The target is shikimate kinase from Bacteroidota.

Target sequence: MTTNIFMIGMPSSGKSTLGRQLAKELNYEFIDLDKKIELAEGRKISEIFNLEGEEYFRKIETEHLKRIEPNSRLVIATGGGTPCNGNNMDFIKENGISVFLDVKPKKLEERMRNSKKNNRPLYNLESELLVDTLTKTYEDRIETYKRADIVIEGDTDANTILWILDAHFSKAVKDVI

Starting minibinder: MEIITTENGSEIPIYRAKSNGLLVALLRKNPTEYVLMPADPDESEETFKERAKEKQEKLDKELQ

The two are predicted to dock like this:
């Protein structure tokens, strides 16, 4: 099996963590698309947004996505907005197996508060404002994310994803027990 | 692995995730797309399997 795997979903859905674990199990290379963009640009994503604007960022994001060659034994974690720009979701579906980690806004908010306390000193956010923002973003994106080949509702692990890939996507009719 | 069946004949593989011991249902959205639905931590096996059947039946209707 050489088919690329795209991990998609909202920020803090676990794309990079599970993606790295999955790549290790498959003996695949792992790519964090946001980190790849930052390396190529020499700037953090936030700096690119502040200096050049979102439209510019979405353009280079799409360019980096579409440079990914099919069938290259890659697990790619995309940015949260990557699938939702232009025809990027079509590209993802045509060039690999897409896995949507469907983590709901309330749980995303919990994860963000636990991990971002030192990285986001400017925001002493009320939980309802953060949840409202995440909910609006989730609602705007869910119809695109649901186009994924595999939608995972709730928590999962790499072994579970491997099982689905082996049973239904790789080759074998393992069939019913 | 266990397979349960909806009233309209759709088969749902059920297995137990190694990481947390919870049951997981593999639902089919259409011939090439899938939904993985784990049990809630305090959910009984009977409640979970009924919820999985209901979800699969909803997915079957959306395909029609």
């Amino acid at each position: 099996m050489t088919t690329n795997i795209f991990m998609i979903g909202m920020p803090s859905s676990g794309k990079s963590t599970l993606g790295r674990q999955l790549a290790k199990e498959l003996n695949y290379e792992f790519i964090d698309l946001d980190k790849k963009i930052e390396l190529a640009e020499g700037r953090k994503i936030s700096e690119i947004f502040n200096l050049e604007g979102e439209e510019y960022f979405r353009k280079i994001e799409t360019e980096h996505l579409k440079r990914i060659e099919p069938n290259s034994r890659l697990v790619i974690a995309t940015g949260g907005g990557t699938p939702c720009n232009g025809n990027n979701m079509d590209f993802i579906k045509e060039n690999g197996i897409s896995v949507f980690l469907d983590v709901k806004p309330k749980k995303l908010e919990e994860r963000m508060r636990n991990s971002k306390k030192n990285n986001r000193p400017l925001y002493n956010l009320e939980s309802e404002l953060l949840v409202d923002t995440l909910t609006k973003t989730y609602e705007d994106r869910i119809e695109t994310y649901k186009r994924a080949d595999i939608v995972i509702e709730g928590d999962t692990d790499a072994n579970t994803i491997l099982w689905i890939l082996d049973a239904h996507f790789s080759k074998a009719v393992k069939d019913v027990i | 692995m266990e397979i349960i069946t909806t009233e309209n004949g759709s088969e749902i593989p059920i297995y137990r995730a190694k990481s947390n011991g919870l049951l997981v249902a593999l639902l089919r959205k259409n011939p090439t797309e899938y939904v993985l639905m784990p049990a809630d931590p305090d959910e009984s096996e009977e409640t979970f399997k009924e919820r999985a059947k209901e979800k699969q039946e909803k997915l079957d209707k959306e395909l029609q």

Every structure and binding outcome described here is a computed prediction, not a measurement.

The first round gives the binder valine in place of Ala17 and lysine in place of Leu26. Ala17 only grazes the target's Asp157 and Thr160, while Leu26 rests against its Trp163, Ile164 and His168. This variant is predicted to bind far worse than the starting design. No reliable complex forms, plausibly because lysine brings a charge into a greasy patch, though the valine may contribute.

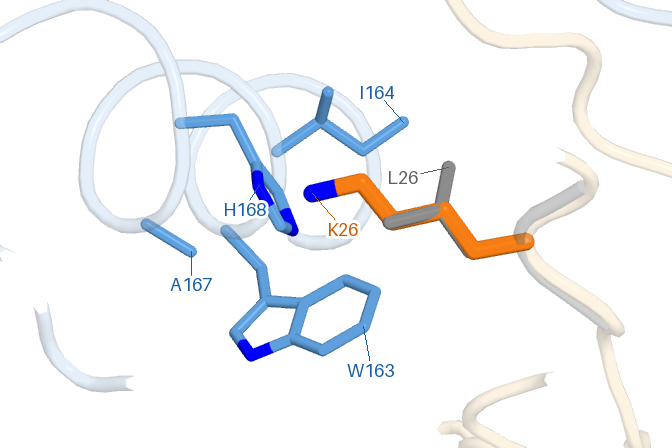
Lysine (orange) in place of Leu26 (gray), overlaid on the earlier pose, with target Trp163, Ile164 and His168 (blue). Only one of the repeated predictions is pictured each time, with dashes for its possible hydrogen bonds; only those that persist from model to model count as bonds in the text.

Back on the starting design come leucine in place of Glu2, which has no lasting contact, and tryptophan in place of Tyr34. Tyr34, on the fourth strand, pairs its backbone with target Asp149 and Val151, hydrogen-bonds to His168, and leans on His168 and Phe169. With these mutations, modelled engagement is far worse. The binder finds no convincing position, perhaps because the indole is too large.

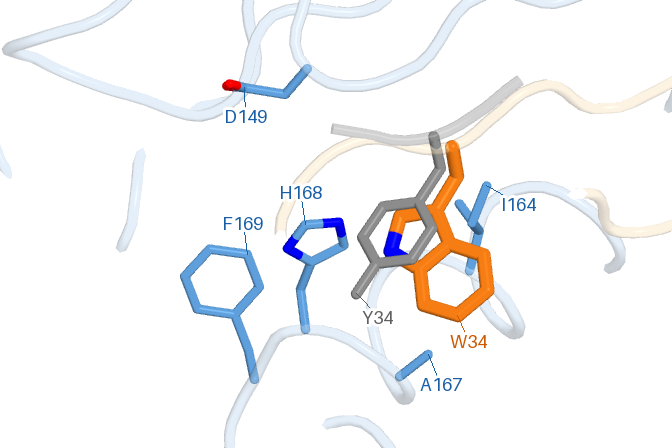
Tryptophan in place of Tyr34, with target Asp149, His168 and Phe169.

Next are histidine in place of Ser19, a loop residue hydrogen-bonded to target Asp157, and asparagine in place of Glu33, which forms a salt bridge with target Lys93 but lies near the like-charged Asp149. Predicted affinity declines steeply. Without a trustworthy pose, I can only suspect that histidine crowds a site suited to serine, or that asparagine is too short.

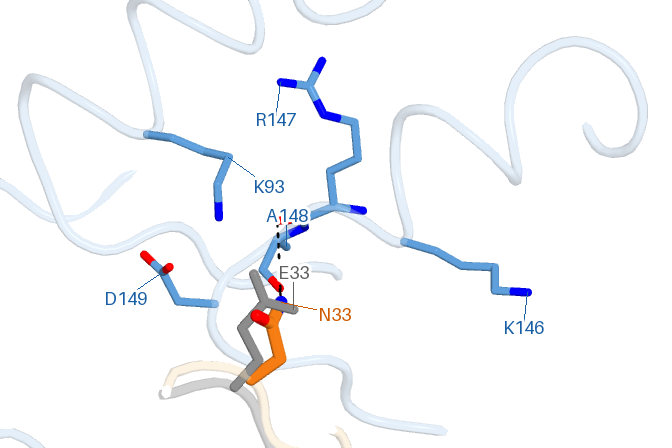
Asparagine in place of Glu33, with target Lys93 and Lys146 through Asp149.

The following round tries phenylalanine in place of Tyr34, removing the hydroxyl near target His168, and lysine in place of Met37, which brushes target Glu153. Binding drops sharply in the model. Phe34 loses the backbone pairing and scarcely reaches target Val151, while Lys37 stays marginal. The missing polar group may matter, but its effect is not isolated.

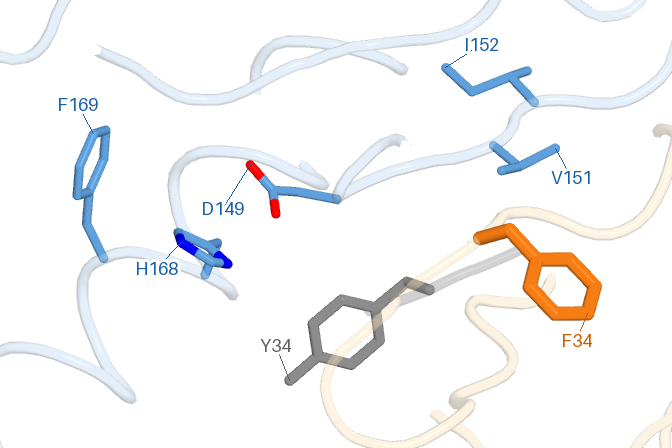
Phenylalanine in place of Tyr34, with target Asp149, Val151 and His168.

Aspartate in place of Asn20 alters a binder loop residue with no regular partner on the target. The mutation loosens predicted binding. Asp20 finds no partner either, and neighbouring Ser19 loses a hydrogen bond to target Asp157, possibly because the two carboxylates repel.

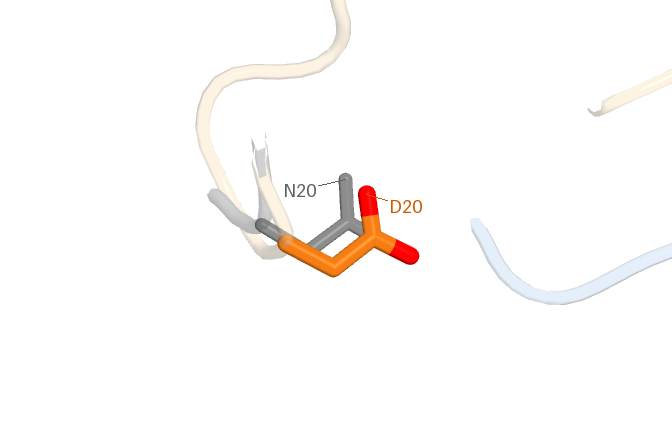
Aspartate in place of Asn20, with no target residue near enough to draw.

Now take methionine in place of Lys29, which hydrogen-bonds to the backbone of target Lys146, and phenylalanine in place of Leu36. Leu36 pairs its backbone with target Val151 and Glu153 and nestles among Ile152, Thr160 and Ile164. Together they greatly weaken the computed interaction. No dependable pose remains; the ring may overfill the leucine's pocket.

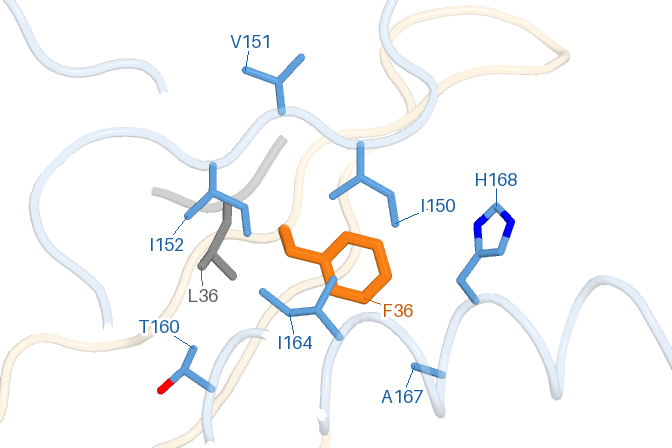
Phenylalanine in place of Leu36, with target Ile152, Thr160 and Ile164.

The starting design, still the current lead, next receives glutamine in place of Glu33, beside target Lys93 and Asp149, and aspartate in place of Glu45, a helix residue without steady contact. The variant is predicted to bind better, and both mutations carry forward. Gln33 hydrogen-bonds to the target backbone at Lys146, Arg147 and Ala148, while the salt bridge and binder Lys29's hydrogen bond disappear. The neutral amide probably helps by donating hydrogen bonds and relieving repulsion from Asp149, although it is not tested alone.

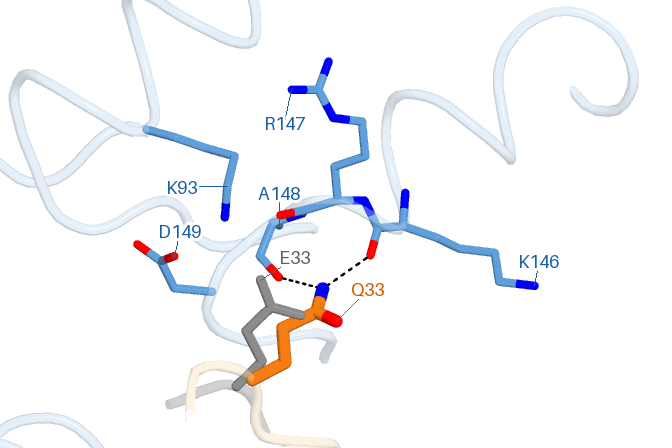
Glutamine in place of Glu33, with target Lys93 and Lys146 through Asp149.

Then comes histidine in place of Tyr34, whose steady contacts in this lead are backbone bonds to target Asp149 and Val151. In the prediction, the target is engaged about as well as before, and tyrosine stays. His34 keeps the pairing and hydrogen-bonds to target His168, suggesting that a smaller polar ring suffices.

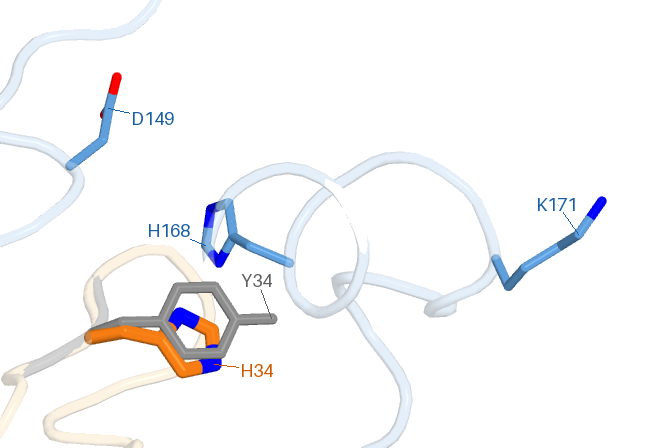
Histidine in place of Tyr34, with target Asp149, His168 and Lys171.

Histidine in place of Tyr34 returns, now with leucine in place of Val35, which lies against target Glu153. Expected affinity declines severely, and the binder cannot be placed with confidence. Since histidine alone is tolerated, leucine is the likely cause; beta-branched valine may better hold this strand in shape for pairing.

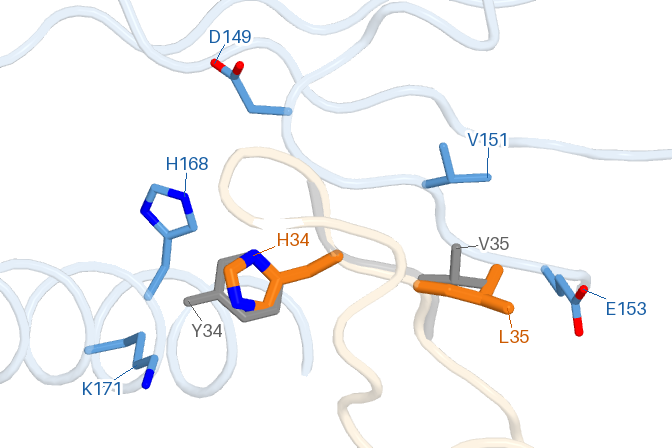
Histidine in place of Tyr34 and leucine in place of Val35, with target Val151, Glu153 and His168.

On the binder's second strand, a round tries alanine in place of Pro13 and leucine in place of Tyr15. Both original residues touch target Trp163, and Tyr15 also meets Thr160. Modelled binding drops a long way. The replacements still reach Trp163, but the Thr160 contact is gone, and the smaller side chains may cover this helix less well.

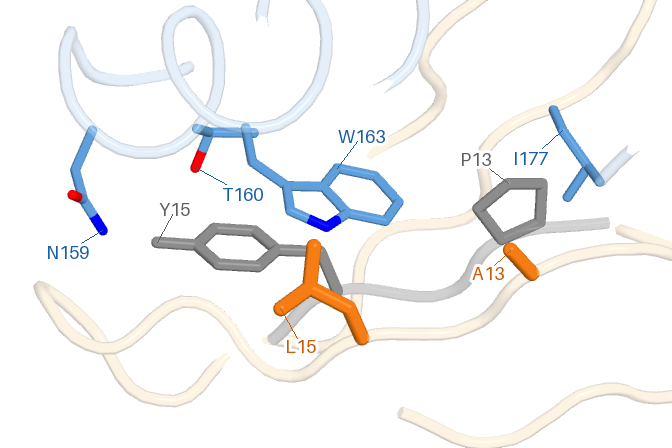
Alanine in place of Pro13 and leucine in place of Tyr15, with target Thr160 and Trp163.

Phenylalanine in place of Pro13, against target Trp163, comes with leucine in place of Lys29, now only skimming target Lys146. Built into the current lead, they loosen predicted binding drastically. No credible complex emerges, so the contacts cannot say which mutation is responsible.

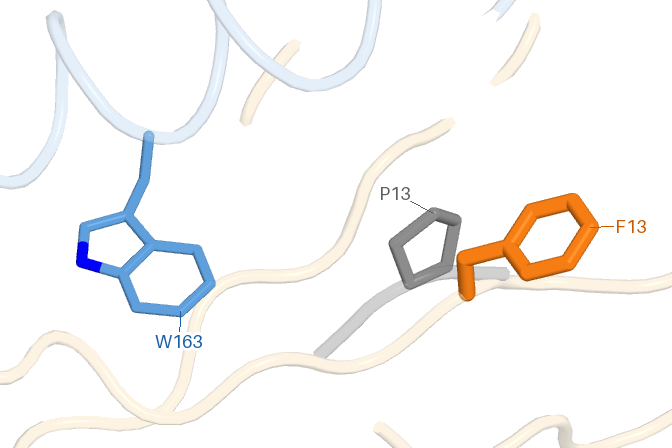
Phenylalanine in place of Pro13, with target Trp163.

Arginine in place of Tyr15 changes just the residue lying across target Thr160 and Trp163. It strengthens the computed interaction and joins the current lead. Arg15 still lies on Trp163 and adds a hydrogen bond to target Asn159. Its long chain and flat, cationic head probably suit the indole face while reaching a polar partner.

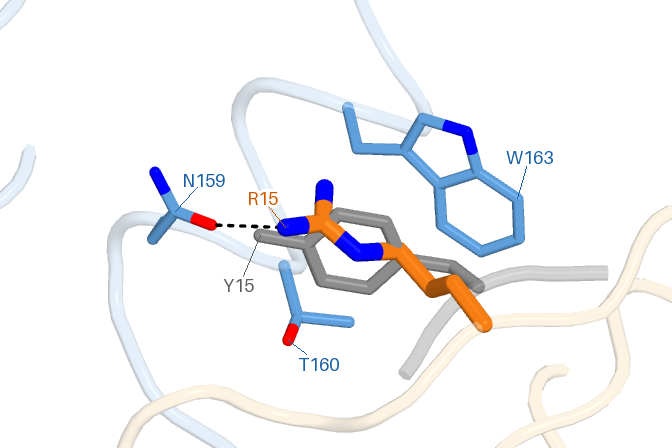
Arginine in place of Tyr15, with target Asn159, Thr160 and Trp163.

The next pair is isoleucine in place of Ala17, at the fringe of target Asp157 and Thr160, and tyrosine in place of Leu36, among target Ile152, Thr160 and Ile164. This variant is expected to bind far worse. Its pose is unresolved, again consistent with a pocket too tight for a ring, though isoleucine could also crowd the interface.

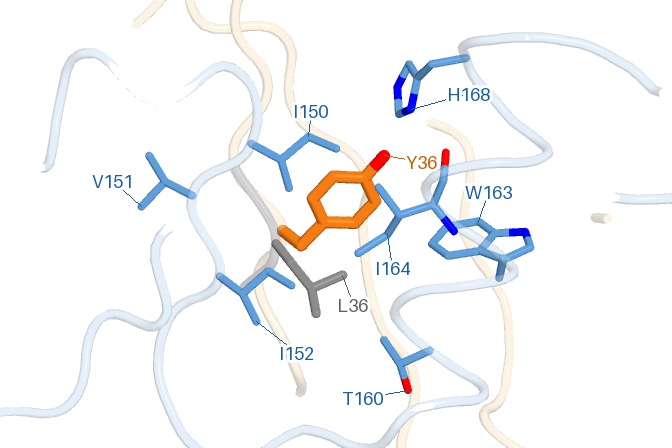
Tyrosine in place of Leu36, with target Ile152, Thr160 and Ile164.

Another round puts glutamate in place of Arg28, which has no persistent contact, and arginine in place of Lys55, a helix residue salt-bridged to target Glu153. With both present, modelled engagement is better, and this becomes the current lead. Arg55 keeps the bridge, and Glu28 gains no partner. Guanidinium may grip the carboxylate better, but the contacts do not explain the gain or assign it to either mutation.

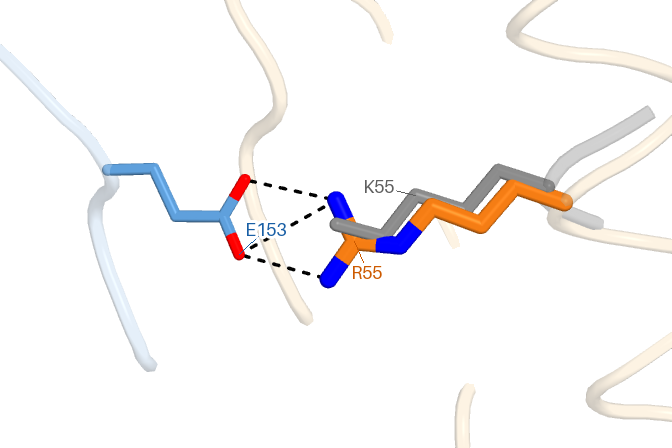
Arginine in place of Lys55, with target Glu153.

Methionine in place of Leu36, in the pocket by target Ile152, is paired with glutamate in place of Met37, which lightly touches target Glu153. Predicted affinity declines sharply. The binder shifts: Met36 loses target Ile164 and the Val151 backbone bond, and reaches Gly154 through Thr156. Binder Arg15 trades target Asn159 and Trp163 for Asp157 and Thr160. Methionine may anchor the strand poorly, and Glu37, which holds no contact, may be repelled by Glu153.

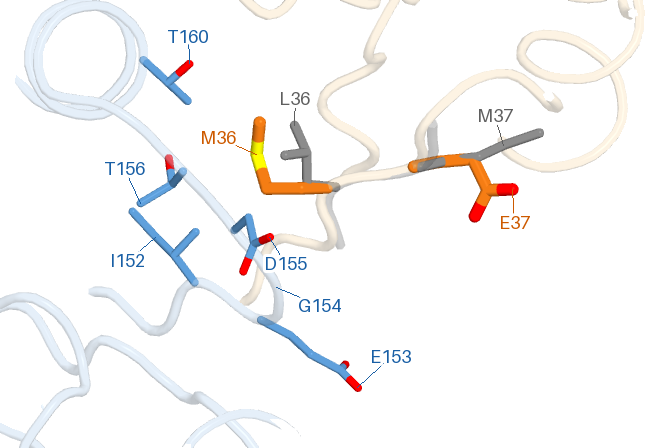
Methionine in place of Leu36 and glutamate in place of Met37, the old binder overlaid on the new pose, with target Ile152 through Thr156 and Thr160.

Next tried are glutamate in place of Thr32, a loop residue grazing target Asp149, and aspartate in place of Tyr34, whose ring now rests on target His168. Binding drops in the model. Asp34 keeps the backbone pairing, hydrogen-bonds to His168 and bridges to target Lys171, and binder Val35 gains contact with target Val151. However, Gln33 loses its bond to target Arg147, and Leu36 leaves target Thr160. Extra negative charge near Asp149, or the missing ring, may outweigh the gains.

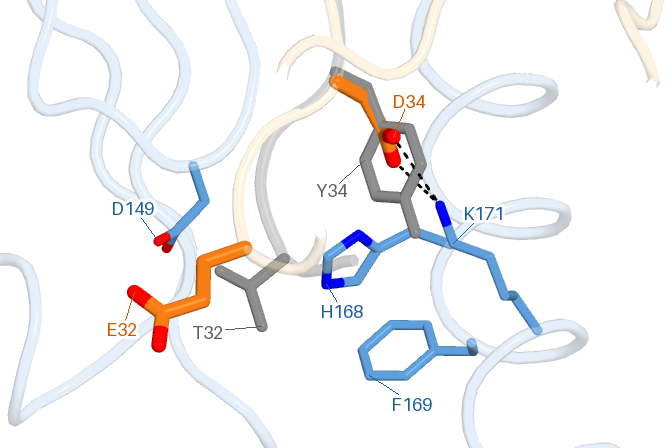
Glutamate in place of Thr32 and aspartate in place of Tyr34, with target Asp149, His168 and Lys171.

Methionine in place of Val35 and histidine in place of Pro38 alter residues that both sit against target Glu153. Added to the current lead, they greatly loosen predicted binding. No reliable pose is found, perhaps because larger side chains disturb the paired strand.

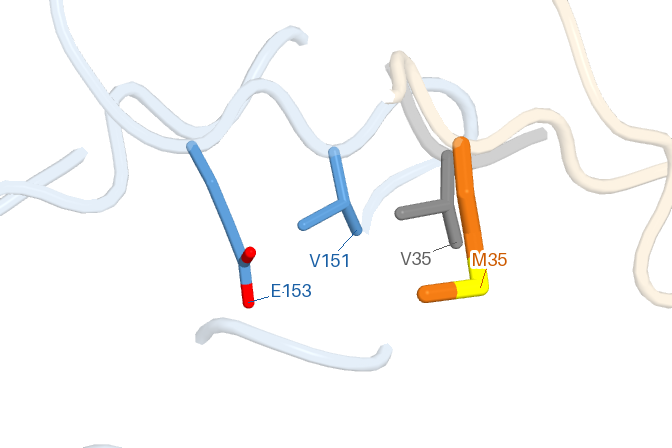
Methionine in place of Val35, with target Val151 and Glu153.

The best design overall carries Arg15, Glu28, Gln33, Asp45 and Arg55. It is predicted to bind far better than the start, through a confidently modelled interface.

Final sequence: MEIITTENGSEIPIRRAKSNGLLVALLEKNPTQYVLMPADPDESDETFKERAKERQEKLDKELQ

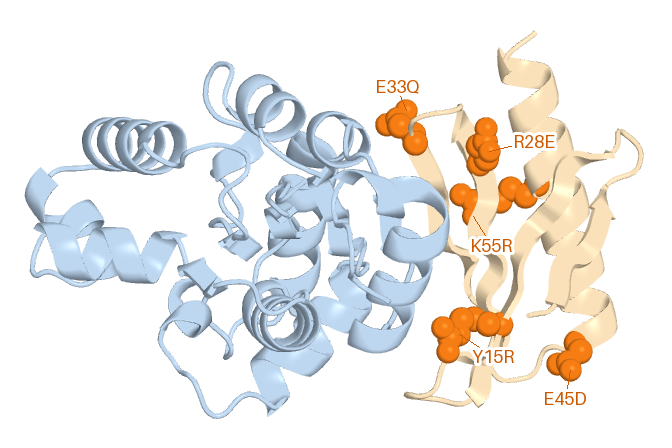
The final complex, with the target pale blue, the binder pale orange and the changed side chains as orange spheres.

The predictions favor a binder strand whose backbone, at positions 34 and 36, pairs with target Asp149, Val151 and Glu153. Along it they prefer glutamine at 33, tyrosine or histidine at 34, compact valine and proline at 35 and 38, and leucine at 36 for the pocket of target Ile152, Thr160 and Ile164. Around target Trp163 they favor binder Pro13, hydrophobic Leu26 and an arginine at 15 that also reaches target Asn159. Binder Ser19 offers a small hydrogen-bonding partner to target Asp157, and Arg55 a positive charge to target Glu153. They disfavor extra bulk on the paired strand, charge at 26, and acidic side chains near the target's carboxylates, though most of those warnings rest on mutations made in pairs.